The target is a DUF4145 domain-containing protein from Microthrix, or possibly one domain of it: MAPPVVPEAIARDYNEGAFVLDRSPRASAALARRCLEQVLEGYLSATGSDLKKQIDSVKEKVPENVYRGLHGLRTIGNFSVHLNKDTNTGQIVDVEPEEAEWTLEVLDLLFDFLFVAPARAQERIDGVNSKLKASGKPLIE

The starting design is a 64-residue minibinder: MYFRMYRLDRRLERLFRELREEKAAHRRGGGDSAAFRRVVRRLTEEIIEVAREFARALREAEAQ

The site is mostly helical. The target offers nonpolar surface at F19, V20, A27, A30 and L31, bordered by the acidic D13 and E16 and the basic R23, R26 and R34. Loop residues, including S24 and I92, line the edges.

The binder meets this surface with two helices. On helix 1, D9 hydrogen-bonds to target S24 and forms a salt bridge with target R26, while L12, E13 and F16 pack against that same arginine. Helix 2 lays I48, A51, F54, A55 and L58 across the site, and its R52 pairs with target D13 and E16.

All the structures and binding effects here are computed, so however plausible they seem, they remain predictions. Each mutant is compared with the baseline, the best design up to that point.

## Mutant 1: positions 13, 51 and 52

With E13→R + A51→Y + R52→Q, predicted affinity decreases sharply. The model cannot place this mutant reliably, so only the old contacts offer clues. Binder E13 lies against target R26, where an arginine would bring like charges together. Binder A51 fits against target A27 and L31, with perhaps no room for a ring, and glutamine cannot keep the salt bridges of binder R52. Any of these could be responsible.

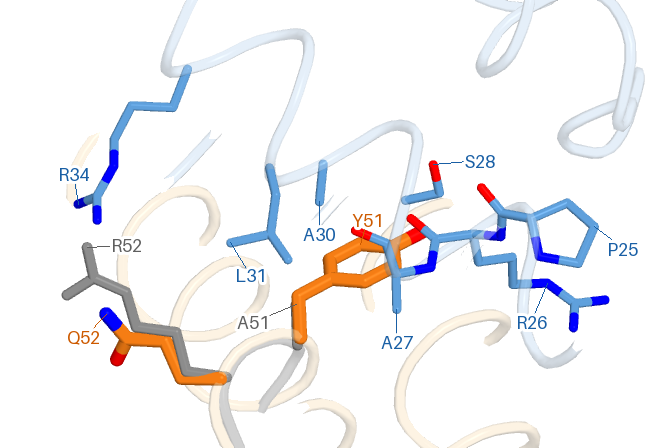
A51→Y and R52→Q laid onto the baseline pose near target A27, L31 and R34, with old side chains in gray, new ones in orange and target residues in blue. These views use one predicted model apiece and draw its polar contacts as dashes; the text counts only contacts that most of the models share.

## Mutant 2: position 58

L58→Y leaves predicted affinity about the same. The tyrosine covers target F19, V20 and R23, just as the leucine does, so this patch seems able to take a larger side chain. The pose shifts, however: binder R52 loses its salt bridge to target E16, binder E62 leaves target F19, and binder R10 moves away from the like-charged target R26. The baseline keeps leucine.

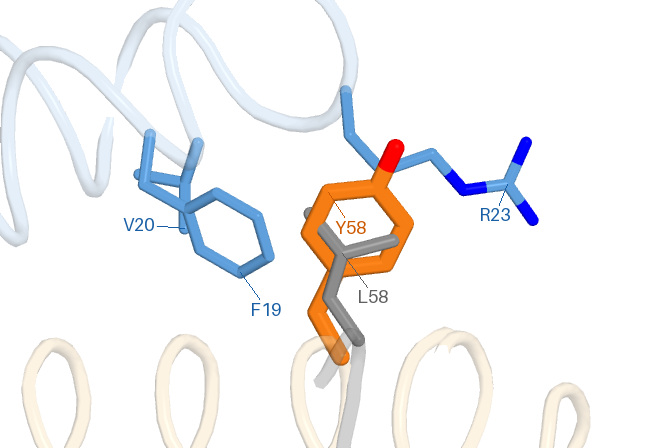
L58→Y beside target F19, V20 and R23.

## Mutant 3: positions 16 and 51

F16→W + A51→F is predicted to bind far worse. No dependable pose emerges. In the baseline, binder F16 rests on target R26 and V95, and binder A51 on target A27 and L31. Both mutations add bulk, and a ring at 51 may hold the helices apart, though this pair cannot separate the two effects.

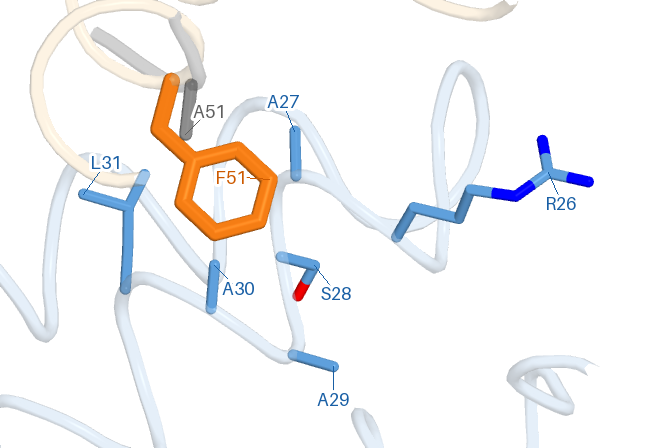
A51→F laid onto the baseline pose, among target A27, A30 and L31.

## Mutant 4: position 10

R10→K is about level with the baseline by the score. Binder R10 sits close to the like-charged target R26, whereas the lysine has no lasting contact with the target. Removing that close approach brings no evident gain, which suggests it costs little. The mutation is not kept.

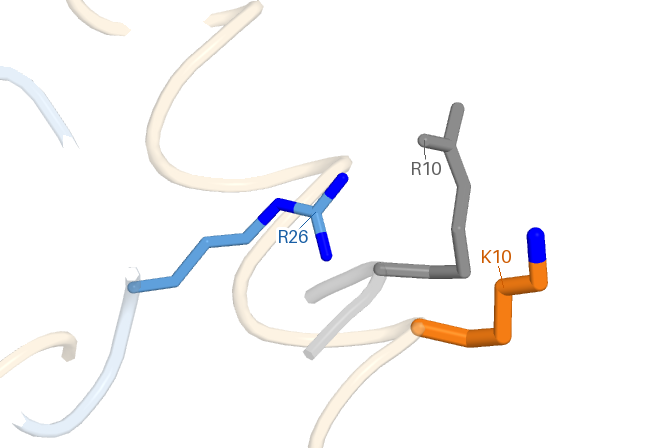
R10→K near target R26.

## Mutant 5: position 52

R52→P makes the binder much less likely to bind, by the model. The arginine forms salt bridges with target D13 and E16, although it also lies near target R12 and R34. Proline has no charge and lacks the backbone NH needed for helical hydrogen bonding. With no trustworthy pose to inspect, lost charge pairing and a distorted helix 2 are both possible causes.

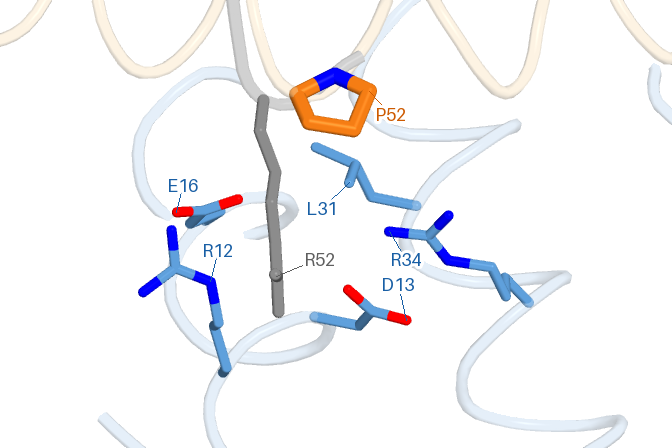
R52→P with target R12, D13, E16, L31 and R34.

## Mutant 6: position 9

Predicted affinity is far lower with D9→S. The aspartate both hydrogen-bonds to target S24 and pairs with target R26. Serine can still form hydrogen bonds, but it is shorter and neutral, and the model no longer settles on a binding arrangement. The carboxylate probably anchors helix 1.

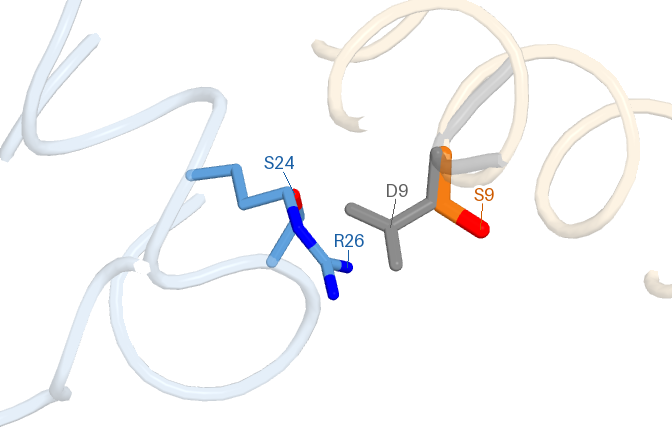
D9→S laid onto the baseline pose beside target S24 and R26.

## Mutant 7: position 54

F54→L is far inferior by the score. The phenylalanine spans target V20, R23, S24 and A27, while the leucine mutant has no convincing pose. Since leucine is also hydrophobic and suits helices well, the likely loss is the size and flat shape of the ring.

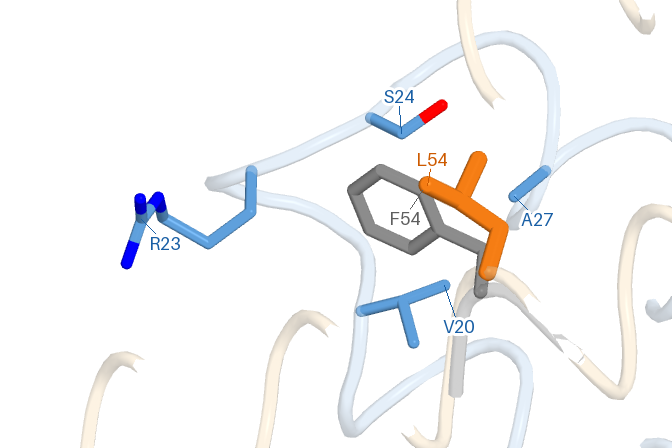
F54→L laid onto the baseline pose, facing target V20, R23, S24 and A27.

## Mutant 8: position 48

With I48→Q, predicted affinity is essentially unchanged. Glutamine packs against target A30 and R34 as isoleucine does, so this position apparently tolerates a polar group. In a shifted pose, binder R20 gains a salt bridge to target E96 while binder R52 loses the one to target E16, and these may offset each other. The baseline stands.

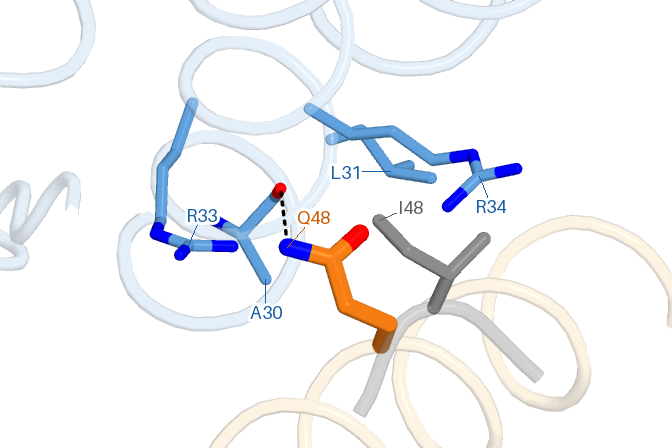
I48→Q next to target A30, L31, R33 and R34.

## Mutant 9: position 44

T44→D increases predicted affinity. Neither threonine nor aspartate makes a steady contact with the target, so contacts do not explain the gain. A longer-range electrostatic effect in this arginine-rich binder is conceivable, but that is conjecture. D44 joins the baseline.

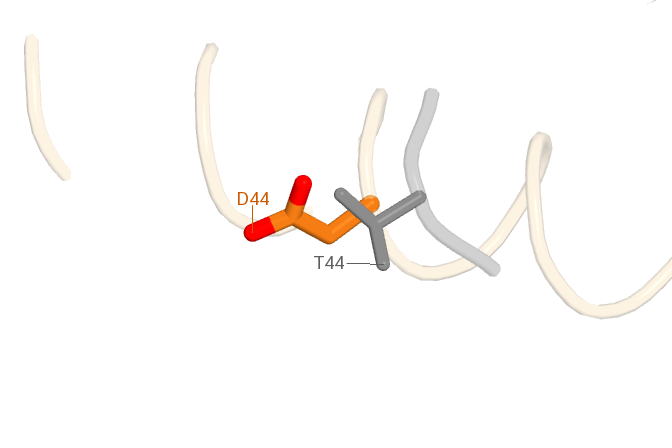
T44→D, with no target residue close enough to be drawn.

## Mutant 10: position 21

E21→R is predicted to bind about as well as the baseline. The glutamate has no regular partner on the target, and the longer arginine only grazes target I92. A charge reversal with so little effect suggests a peripheral position. It is not carried forward.

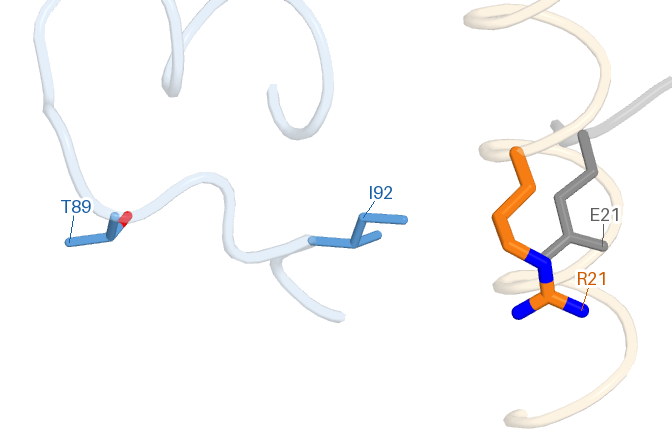
E21→R near target T89 and I92.

## Mutant 11: positions 16 and 58

F16→D + L58→F lowers predicted affinity greatly. Binder D16 trades the ring's packing on target R26 for a salt bridge, but also comes close to the like-charged target E96. Binder F58 keeps the leucine's contacts with target F19, V20 and R23, while binder E62 slips off F19. A new salt bridge evidently does not guarantee a better design.

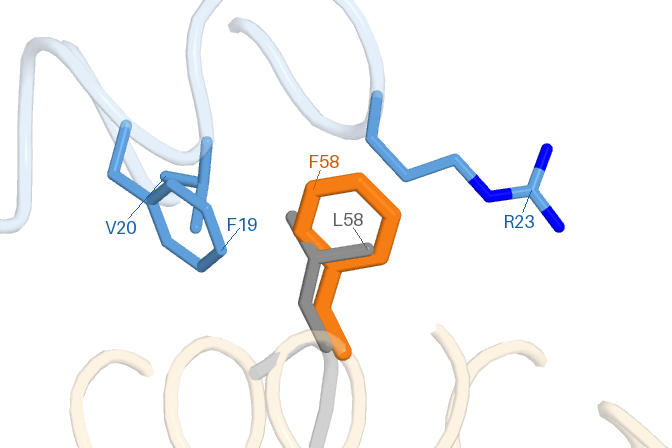
L58→F against target F19, V20 and R23.

## Mutant 12: position 16

F16→D alone is predicted to bind worse. Here the aspartate scarcely reaches target R26, and binder F54 loses contact with target A27. An arginine has a long nonpolar stem and a flat end, which a phenyl ring may cover better than a short acid can. The drop is smaller than in mutant 11, suggesting that L58→F adds a cost in that combination.

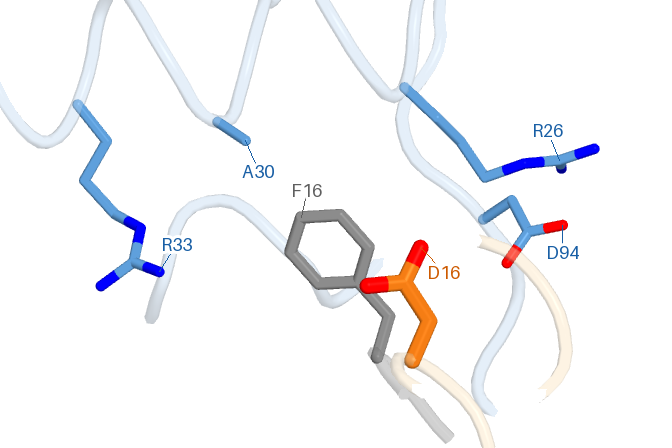
F16→D with target R26, A30, R33 and D94.

## Mutant 13: positions 9, 12 and 21

D9→E + L12→M + E21→D is superior by the score. Binder E9 preserves the hydrogen bond to target S24 and the salt bridge to target R26, consistent with a need for an acid here. Binder M12 touches target A27 but no longer R26, and binder D21 stays clear of the target. Elsewhere, binder E13 and R20 gain packing on target I92 and V93 respectively, while binder F54 loses target A27. No single mutation can take the credit, and all three enter the baseline.

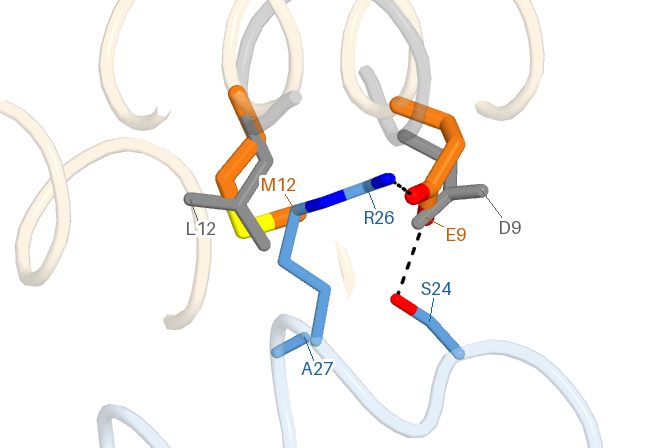
L12→M and D9→E beside target S24, R26 and A27.

## Mutant 14: positions 54, 59 and 62

Predicted affinity decreases steeply with F54→S + R59→E + E62→D. Serine only brushes target V20 and A27, in place of the ring's broad packing. In the baseline, binder R59 pairs with target E16; glutamate forfeits that salt bridge, though it still lies on target F19. The shorter binder D62 hardly meets F19, and the helix 1 contacts with target I92 and V93 disappear. The result at 54 in mutant 7 makes the missing ring a strong suspect, but all three mutations may contribute.

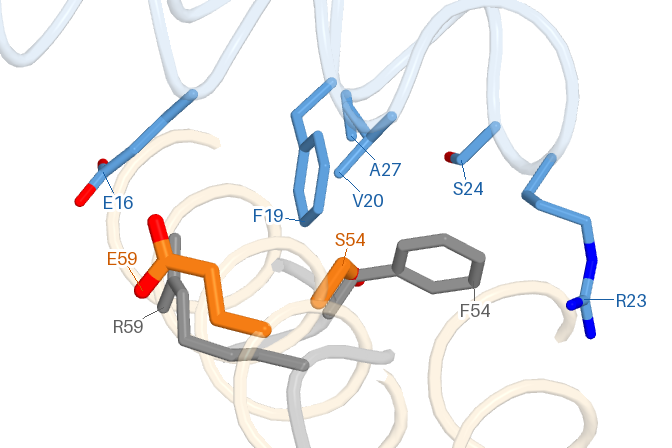
F54→S and R59→E facing target E16, F19, V20, R23, S24 and A27.

## Mutant 15: position 16

With F16→W, the binder is less likely to bind, by the model. Tryptophan rests on target A30 instead of R26 and V95, and binder E13 and R20 lose their contacts with target I92 and V93. The larger ring seems unable to sit where phenylalanine does. Together with F16→D, this points to a need for a particular fit at 16.

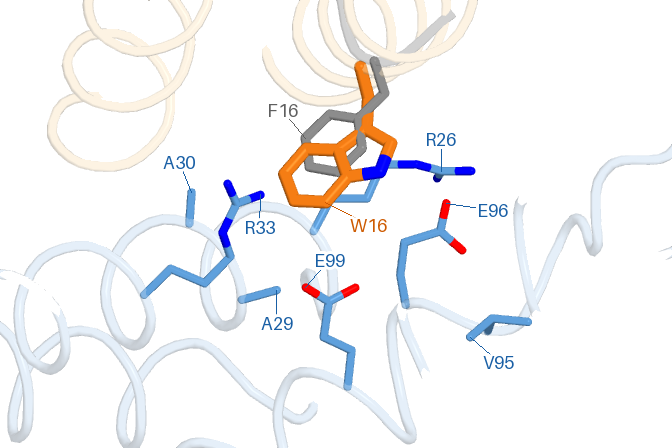
F16→W among target R26, A30, R33 and V95.

## Mutant 16: positions 12 and 48

Predicted affinity is higher with M12→L + I48→V. The restored leucine packs on target A27, as methionine does, and the smaller valine keeps target R34 while giving up A30. The contacts of binder E13 and R20 with target I92 and V93 vanish again, so they appear dispensable. Contacts alone do not account for this gain, and it cannot be assigned to either mutation. Both go into the baseline.

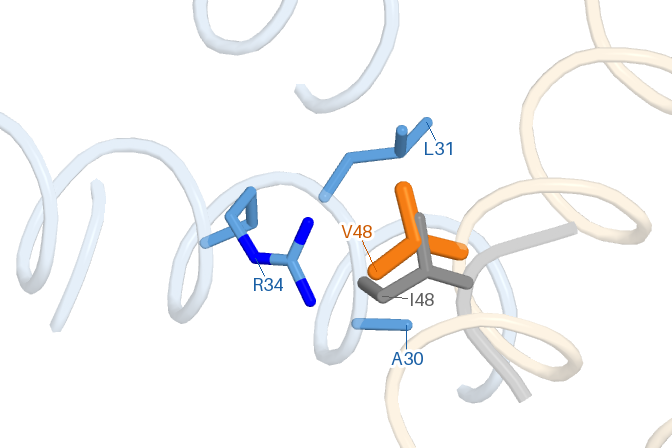
I48→V near target A30, L31 and R34.

## Mutant 17: positions 9 and 12

E9→R + L12→I is inferior by the score. Binder R9 loses the hydrogen bond to target S24 and the salt bridge to target R26, retaining only a glancing contact with target R23. Binder I12 packs on target R26 in place of A27. Losing the acid is the likelier cause, given D9→S, although the isoleucine may share the blame.

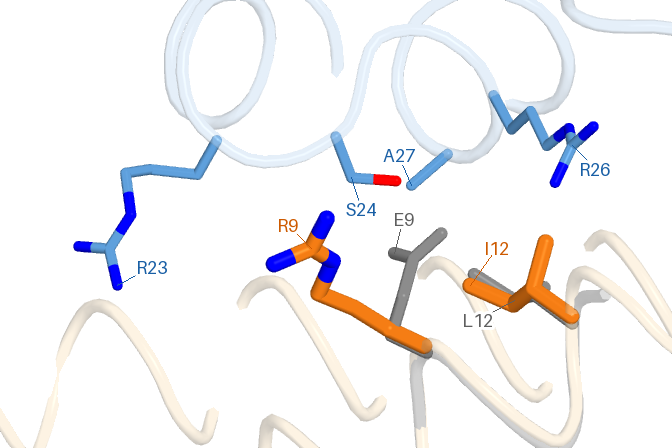
L12→I and E9→R with target R23, S24, R26 and A27.

## Mutant 18: position 54

F54→N decreases predicted affinity. Asparagine keeps the contact with target A27 but leaves V20, R23 and S24, and new packing between binder R20 and target V93 does not make up the difference. As with leucine and serine, a smaller side chain seems unable to replace the ring. The baseline is unchanged.

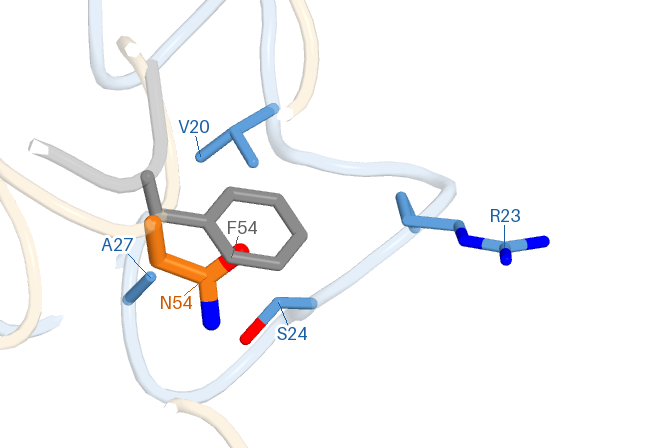
F54→N facing target V20, R23, S24 and A27.

## The resulting design

The best design overall is mutant 16, which differs from the start by D9→E + E21→D + T44→D + I48→V. It is predicted to bind far better than the starting design, and its interface is modelled with confidence.

Its sequence is: MYFRMYRLERRLERLFRELRDEKAAHRRGGGDSAAFRRVVRRLDEEIVEVAREFARALREAEAQ

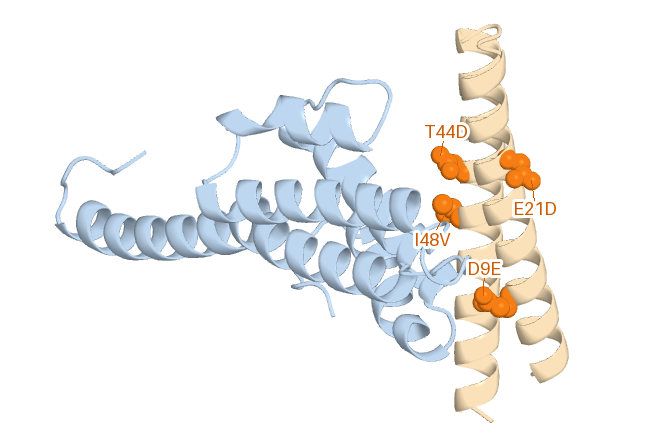
The whole final complex, with the target in pale blue, the binder in pale orange and the side chains that differ from the start as orange spheres.

## What this target wants

On helix 1, the predictions favor an acid at binder position 9, aspartate or glutamate, to engage target S24 and R26. They favor phenylalanine at 16, against target R26, over both aspartate and tryptophan. Leucine or methionine at 12 covers target A27, and E13 adds packing on target R26.

On helix 2, the clearest preference is for phenylalanine at 54, spanning target V20, R23, S24 and A27. Leucine at 58 covers target F19, V20 and R23, with tyrosine tolerated. The favored design keeps arginines at 52 and 59, paired with target D13 and E16 respectively, and a small alanine at 51 against target A27 and L31. The evidence for these three is weaker, since it comes from combined mutations or from proline. Position 48, beside target R34, is more forgiving, as are the peripheral positions 10 and 21. Aspartate at 44 is favored for reasons the contacts do not reveal.

The predictions argue against removing the acid at 9, shrinking the ring at 54, replacing the phenylalanine at 16 or putting proline at 52, and more tentatively against bulky rings at 51. They favor keeping those anchors intact while making modest changes around them.